Researcher: The target is a DUF3303 domain-containing protein from Caldilineaceae bacterium.

Target sequence: MKFLIVSKPRGSILQNASPEAIQQGKDMIQQGMDKGIIEAAYGLVSGGSVWVVNVDSNESLATWLRRYKFIYVHDVEVTPITDLNDLLDGYISHRS

Starting minibinder: MSKIEELRKEIEENLETLKKLIKLMKENRDLISDEDIKVWEDIVDLLEKMKNSDDDEVVEDAAEHSVDFVKMAIEFLKNVAKKALESQ

Predicted starting complex, target first:
Amino acid sequence: MKFLIVSKPRGSILQNASPEAIQQGKDMIQQGMDKGIIEAAYGLVSGGSVWVVNVDSNESLATWLRRYKFIYVHDVEVTPITDLNDLLDGYISHRS
Amino acid sequence: MSKIEELRKEIEENLETLKKLIKLMKENRDLISDEDIKVWEDIVDLLEKMKNSDDDEVVEDAAEHSVDFVKMAIEFLKNVAKKALESQ
């Protein structure tokens, strides 16, 4: 299952984080990518980030979000997504 | 004392420290925004709920987070103070 996650920092806590804390966040992102949990991650130039995460259930998503400690200093929006071609292929199949 | 009860005690000690750090933030509102204080207060409220969870994995995660958030709150206050001194 894939989810689009849009996050915006709350206040200035992240801006005041130590270089070491920021590096820990970068390392967690790389580990998530290596495990195939994080398919993509982008910074928004205006602030915040956009993520595509791949998990096997809503419960797996909740567990991953709970363990990513920096989520608690952000406002987060979660939207289920799918591959657009797969969605369109499904429409073609139903209309045959 | 069970492992989970030991973790709840550790979380409670860290929550007490966080509450003291938040009190210090409230004494320095000229440097620290109400929005930032609200975020730290919400973190305390969340950790309280996680500490009281029936799910041992939630309690374990809360224990780890409580240590991390104490460190982050201390670093936040240190950086705020550094910026204030640099703006003299």

Modeller: All structures here, and all verdicts on whether an edit strengthens, weakens or preserves binding, are computed rather than measured.

Researcher: What does F76I do, in the binder's third helix?

Modeller: It is predicted to be harmful. F76 rests against target I13 and N16, whereas isoleucine reaches only N16. The shorter side chain may leave hydrophobic I13 less well covered.

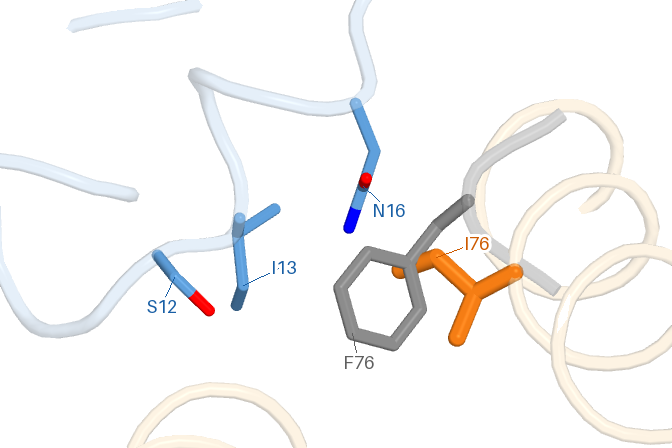
F76I near target S12, I13 and N16, with the old side chain gray, the new one orange and target residues blue. In every panel, a dashed line is a polar contact in that particular model; a bond that most other predictions lack is treated as absent in the text.

Researcher: Back on the starting design, what about D36F/F69L?

Modeller: The prediction is very harmful, with no reliable bound arrangement. D36 had hydrogen-bonded to target S12, which a phenylalanine side chain cannot do, and F69 had contacted target K69 and Y72. Either loss could matter.

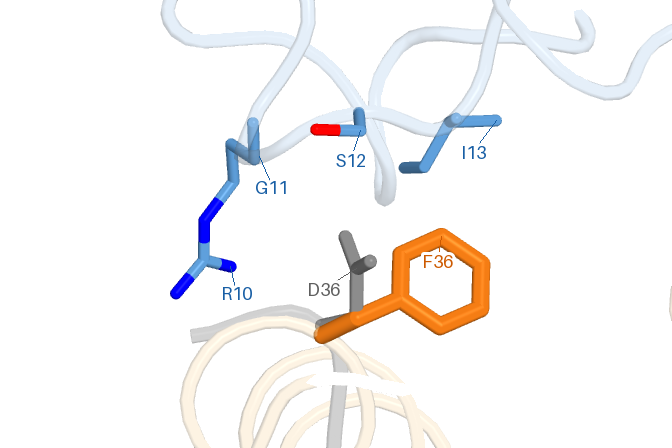
D36F beside target R10, G11, S12 and I13.

Researcher: How does K3E/R29K/H65N/M72L fare?

Modeller: This mutant is predicted to be harmful. Binder positions 3 and 29 make no lasting target contact. N65 hydrogen-bonds to target Y72 but gives up histidine's contacts with target R66, R67 and K69. L72 loses methionine's contact with target F70 and only grazes A21. No single edit can be blamed.

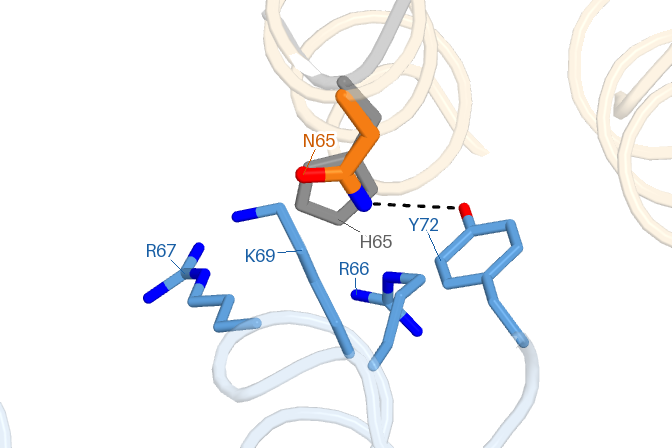
H65N with target R66, R67, K69 and Y72.

Researcher: And E35D/V58L/D61M/M72Y?

Modeller: Together they are predicted to be harmful. The shorter D35 loses the hydrogen bond to target G11's backbone, and L58 hardly reaches target R66. M61 still touches target R66 and R67 but cannot form aspartate's salt bridges. The binder's new Y72 hydrogen-bonds to target Q24, apparently too little compensation.

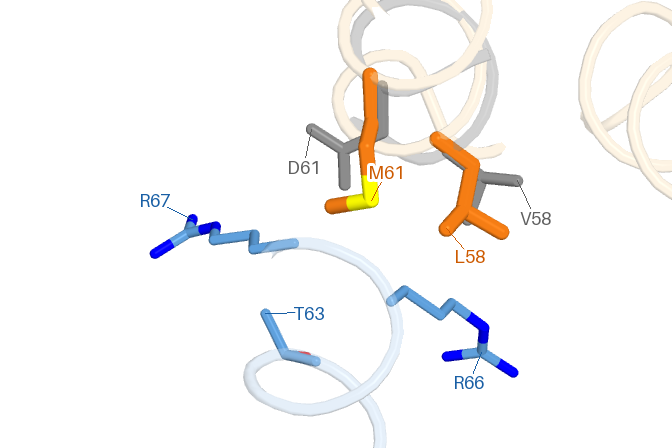
D61M and V58L facing target T63, R66 and R67.

Researcher: What happens with H65D alone?

Modeller: It is predicted to be helpful and gives us a new working design. Aspartate trades histidine's hydrogen bond to target R66's backbone for a salt bridge with target K69 and a hydrogen bond to target Y72. Negative charge probably suits this basic patch. Binder I43 and L46 also gain packing contacts.

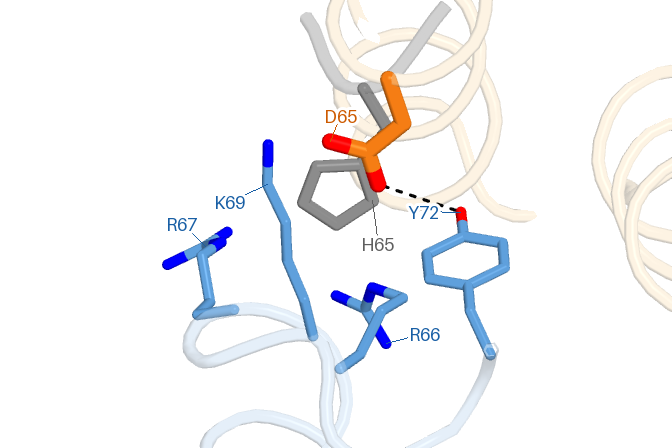
H65D among target R66, R67, K69 and Y72.

Researcher: On that background, what of L46I/M50L/V58I/M72L?

Modeller: The set is predicted to be helpful, so all four join the working design. I46 keeps target I71 and Y72, while L50 retains only Y72 of methionine's three partners. I58 sits more firmly against target R66, and L72 settles onto target I13 and N16, where methionine only brushed I13 and L14. Better hydrophobic fit is plausible, but the credit is shared.

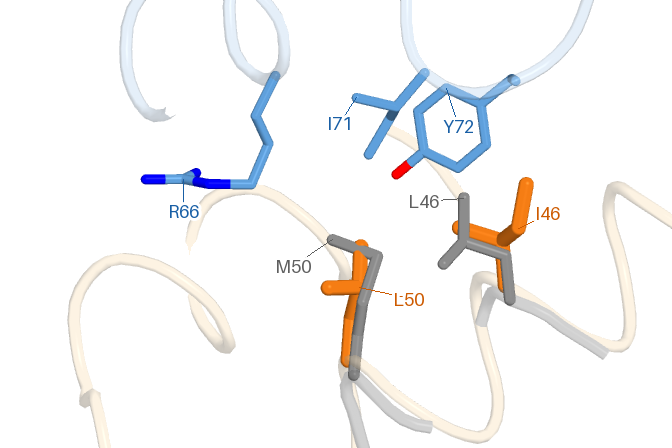
M50L and L46I beside target R66, I71 and Y72.

Researcher: What is the verdict on L47F/F76S?

Modeller: Very harmful, by prediction. F47 contacts target Y72 as leucine did. S76 hydrogen-bonds to target N16 but leaves I13. Elsewhere, binder I46 loses target I71, and binder E57 its salt bridge with target R67. The larger F47 might shift the helices, though the edits' effects cannot be separated.

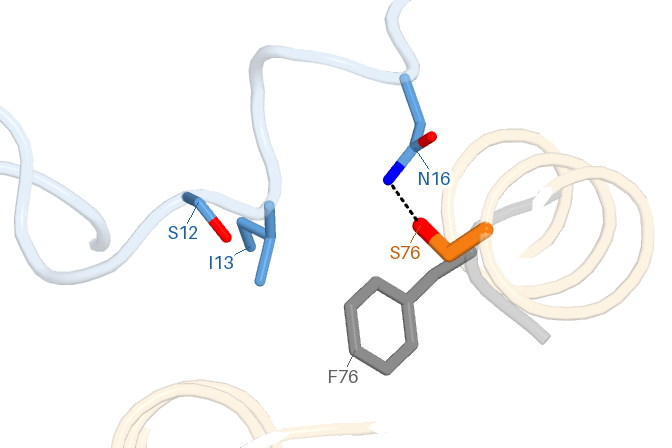
F76S near target S12, I13 and N16.

Researcher: How about D42Y/D61N/A62V/D65T?

Modeller: That is predicted to be very harmful, and no convincing complex emerges. Three acids disappear: D42, which paired with target R10, D61 with target R66 and R67, and D65 with target K69. Losing so much charge complementarity is the likely cause.

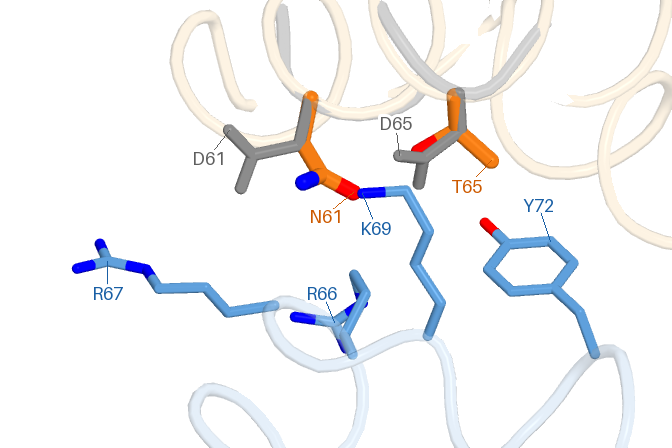
D65T and D61N with target R66, R67, K69 and Y72.

Researcher: What does F69V/L72Q do in the third helix?

Modeller: The pair is predicted to be harmful. F69 lay against target Y72, and L72 against target I13 and N16, but neither replacement holds a contact. Valine is probably too short, and glutamine may be too polar beside I13.

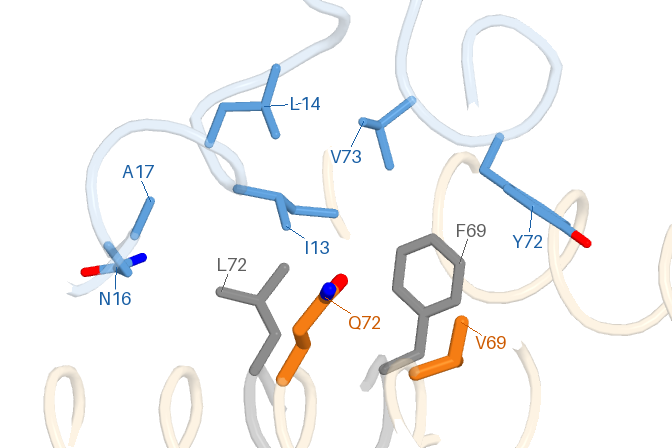
L72Q and F69V opposite target I13, N16, Y72 and V73.

Researcher: And D36F/I43Q/D61Q/D65N?

Modeller: Predicted to be very harmful, this mutant has no dependable placement on the target. It removes D36's hydrogen bonds to target S12, puts a polar group where I43 met target V73, and neutralizes two acids facing target R66, R67 and K69. Any of these could contribute.

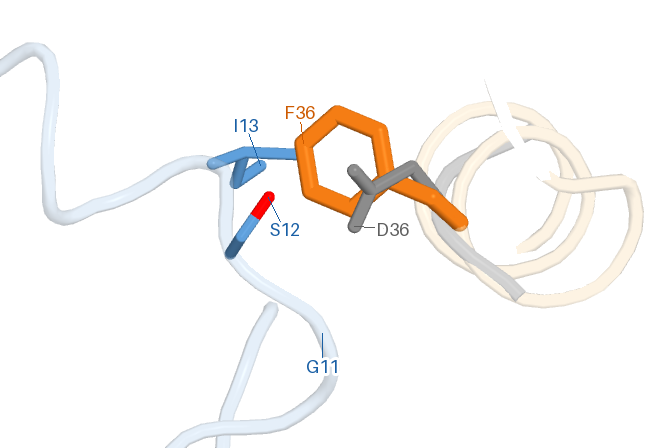
D36F near target G11, S12 and I13, with the mutant laid onto the earlier design's pose.

Researcher: What comes of two aromatic rings, I46F/L72F?

Modeller: They are predicted to be harmful. F46 keeps isoleucine's partners, target I71 and Y72, but F72 leaves target I13 and N16 for A21 and K69. The ring may not fit where leucine sat. Binder V39 also loses target V73.

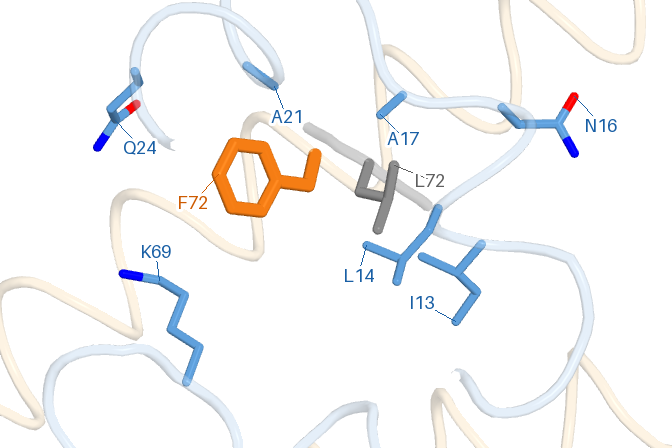
L72F with target I13, N16, A21 and K69.

Researcher: Suppose the pair is I46F/I58H instead?

Modeller: It too is predicted to be harmful, although H58 stays against target R66 and adds a hydrogen bond. F46 again keeps its partners, while binder V39 loses target V73 and binder L50 loses target Y72. Bulk at 46 may disturb its neighbours, but neither mutant isolates it.

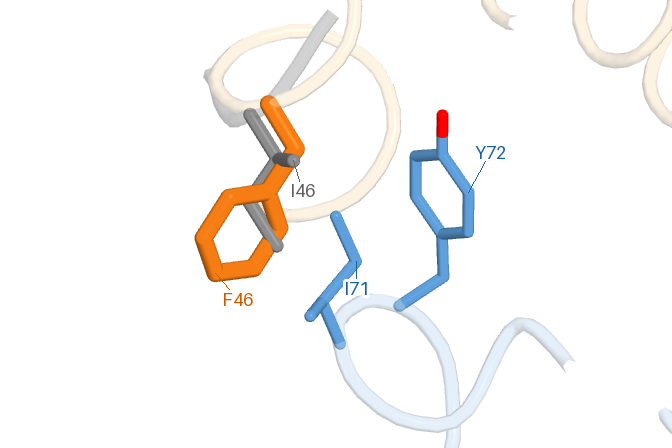
I46F against target I71 and Y72.

Researcher: Where does I43L/F69W land?

Modeller: The predicted effect is very harmful. Both residues touch more of the target: L43 adds Y72 to V73, and W69 adds F70 and V73 to Y72. However, binder D36 loses packing against target S12 and I13, and binder I46 loses target I71. Crowding may pry those regions apart.

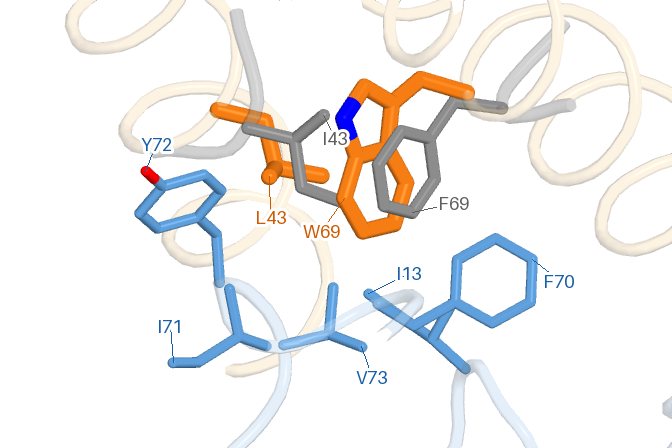
F69W and I43L beside target I13, F70, Y72 and V73.

Researcher: What does F76I do on the current working design?

Modeller: Here it is predicted to be harmless, with no clear gain, so F76 stays. Isoleucine now keeps both target I13 and N16, unlike in the starting design. An edit's effect seems to depend on its surroundings.

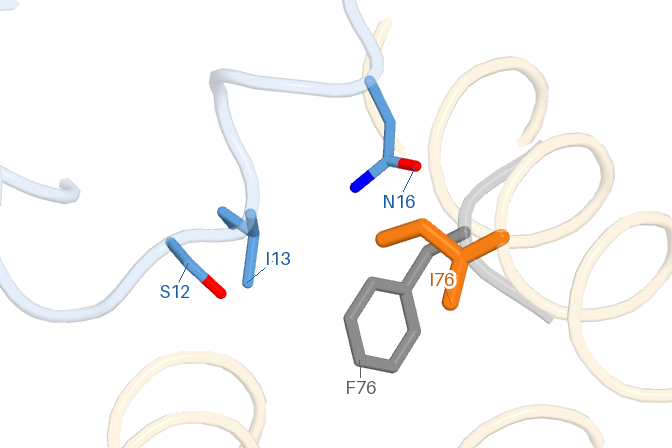
F76I with target S12, I13 and N16.

Researcher: And A62V by itself?

Modeller: It is predicted to be harmless but no improvement, and is not carried forward. Alanine and valine both just skim target Y72. This suggests the earlier mutant containing A62V suffered mainly from its other edits.

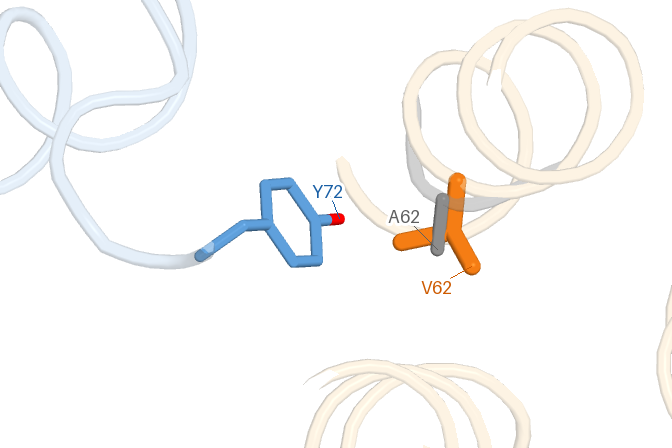
A62V near target Y72.

Researcher: What about E35P/D36S/I46V/I58V?

Modeller: These are predicted to be very harmful. P35 and S36 let go of the target, losing the hydrogen bonds to G11 and S12, and proline may also distort the binder's second helix. V46 loses target I71, while V58 still meets target R66. I suspect the lost hydrogen bonds, though nothing isolates them.

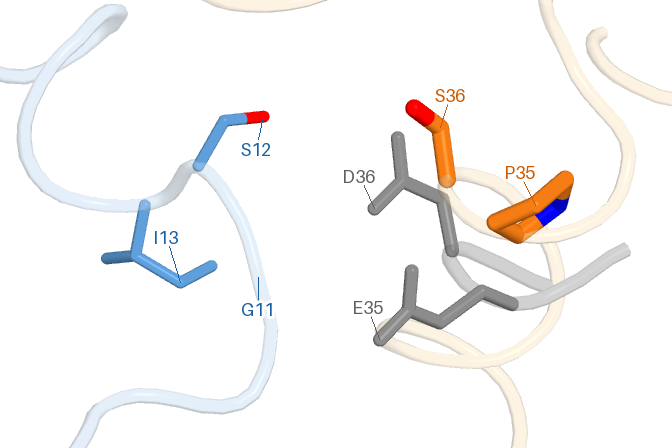
D36S and E35P beside target G11, S12 and I13.

Researcher: How does W40F/F76T turn out?

Modeller: It is predicted to be helpful, and both edits enter the working design. F40 covers target I13 as tryptophan did. T76 exchanges packing on target I13 and N16 for a hydrogen bond to N16, and binder E75 and I43 gain contacts with target N16 and Y72, respectively. S76 also bonded to N16, in a mutant that fared badly, so that bond alone may not explain the gain.

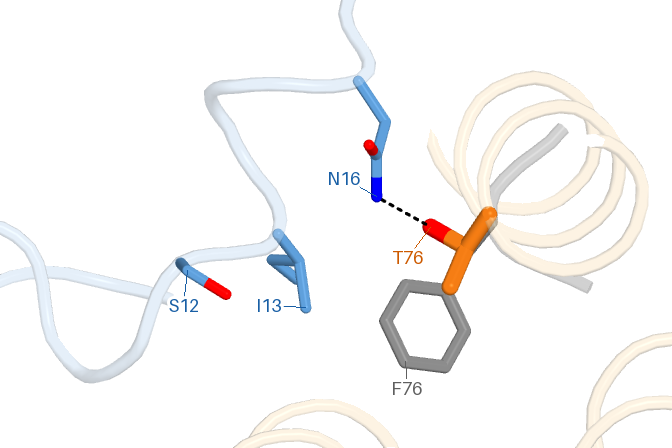
F76T near target S12, I13 and N16.

Researcher: Which design is best overall?

Modeller: That last one, carrying W40F/L46I/M50L/V58I/H65D/M72L/F76T. It is predicted to bind far better than the start, with a confidently modelled interface.

Final sequence: MSKIEELRKEIEENLETLKKLIKLMKENRDLISDEDIKVFEDIVDILEKLKNSDDDEIVEDAAEDSVDFVKLAIETLKNVAKKALESQ

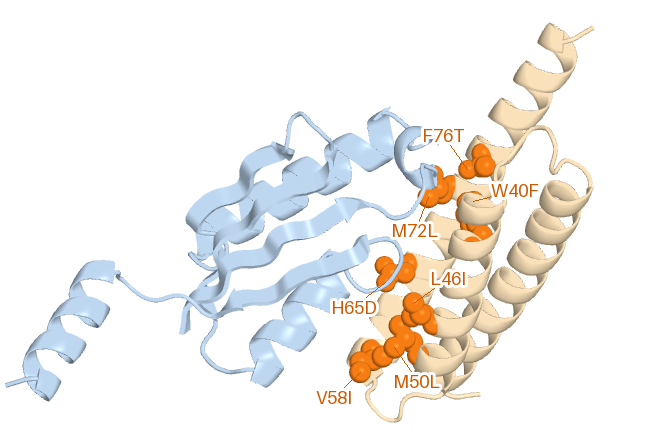
The final complex, with the target pale blue, the binder pale orange and side chains that differ from the start as orange spheres.

Researcher: So what does this target want from a binder?

Modeller: The predictions favor acids facing its basic residues: binder D42 for target R10, E57 and D61 for target R66 and R67, and D65 and D68 for target K69. D65 has the clearest support, having helped on its own. They also favor keeping binder E35 and D36, which hydrogen-bond to the target's G11 and S12.

Between these polar anchors, they favor mostly medium-sized hydrophobic side chains. Binder V39, I43, I46, L47, L50 and F69 cover target I71, Y72 and V73, while binder F40 and L72 meet target I13, and binder I58 lies against target R66. Binder position 76 is more flexible, with threonine bonding to target N16 in the best design.

The predictions argue against neutralizing the acids, stripping the hydrogen bonds at binder 35 and 36, or putting larger aromatics at binder 46, 47, 69 and 72, though those warnings all come from combined edits.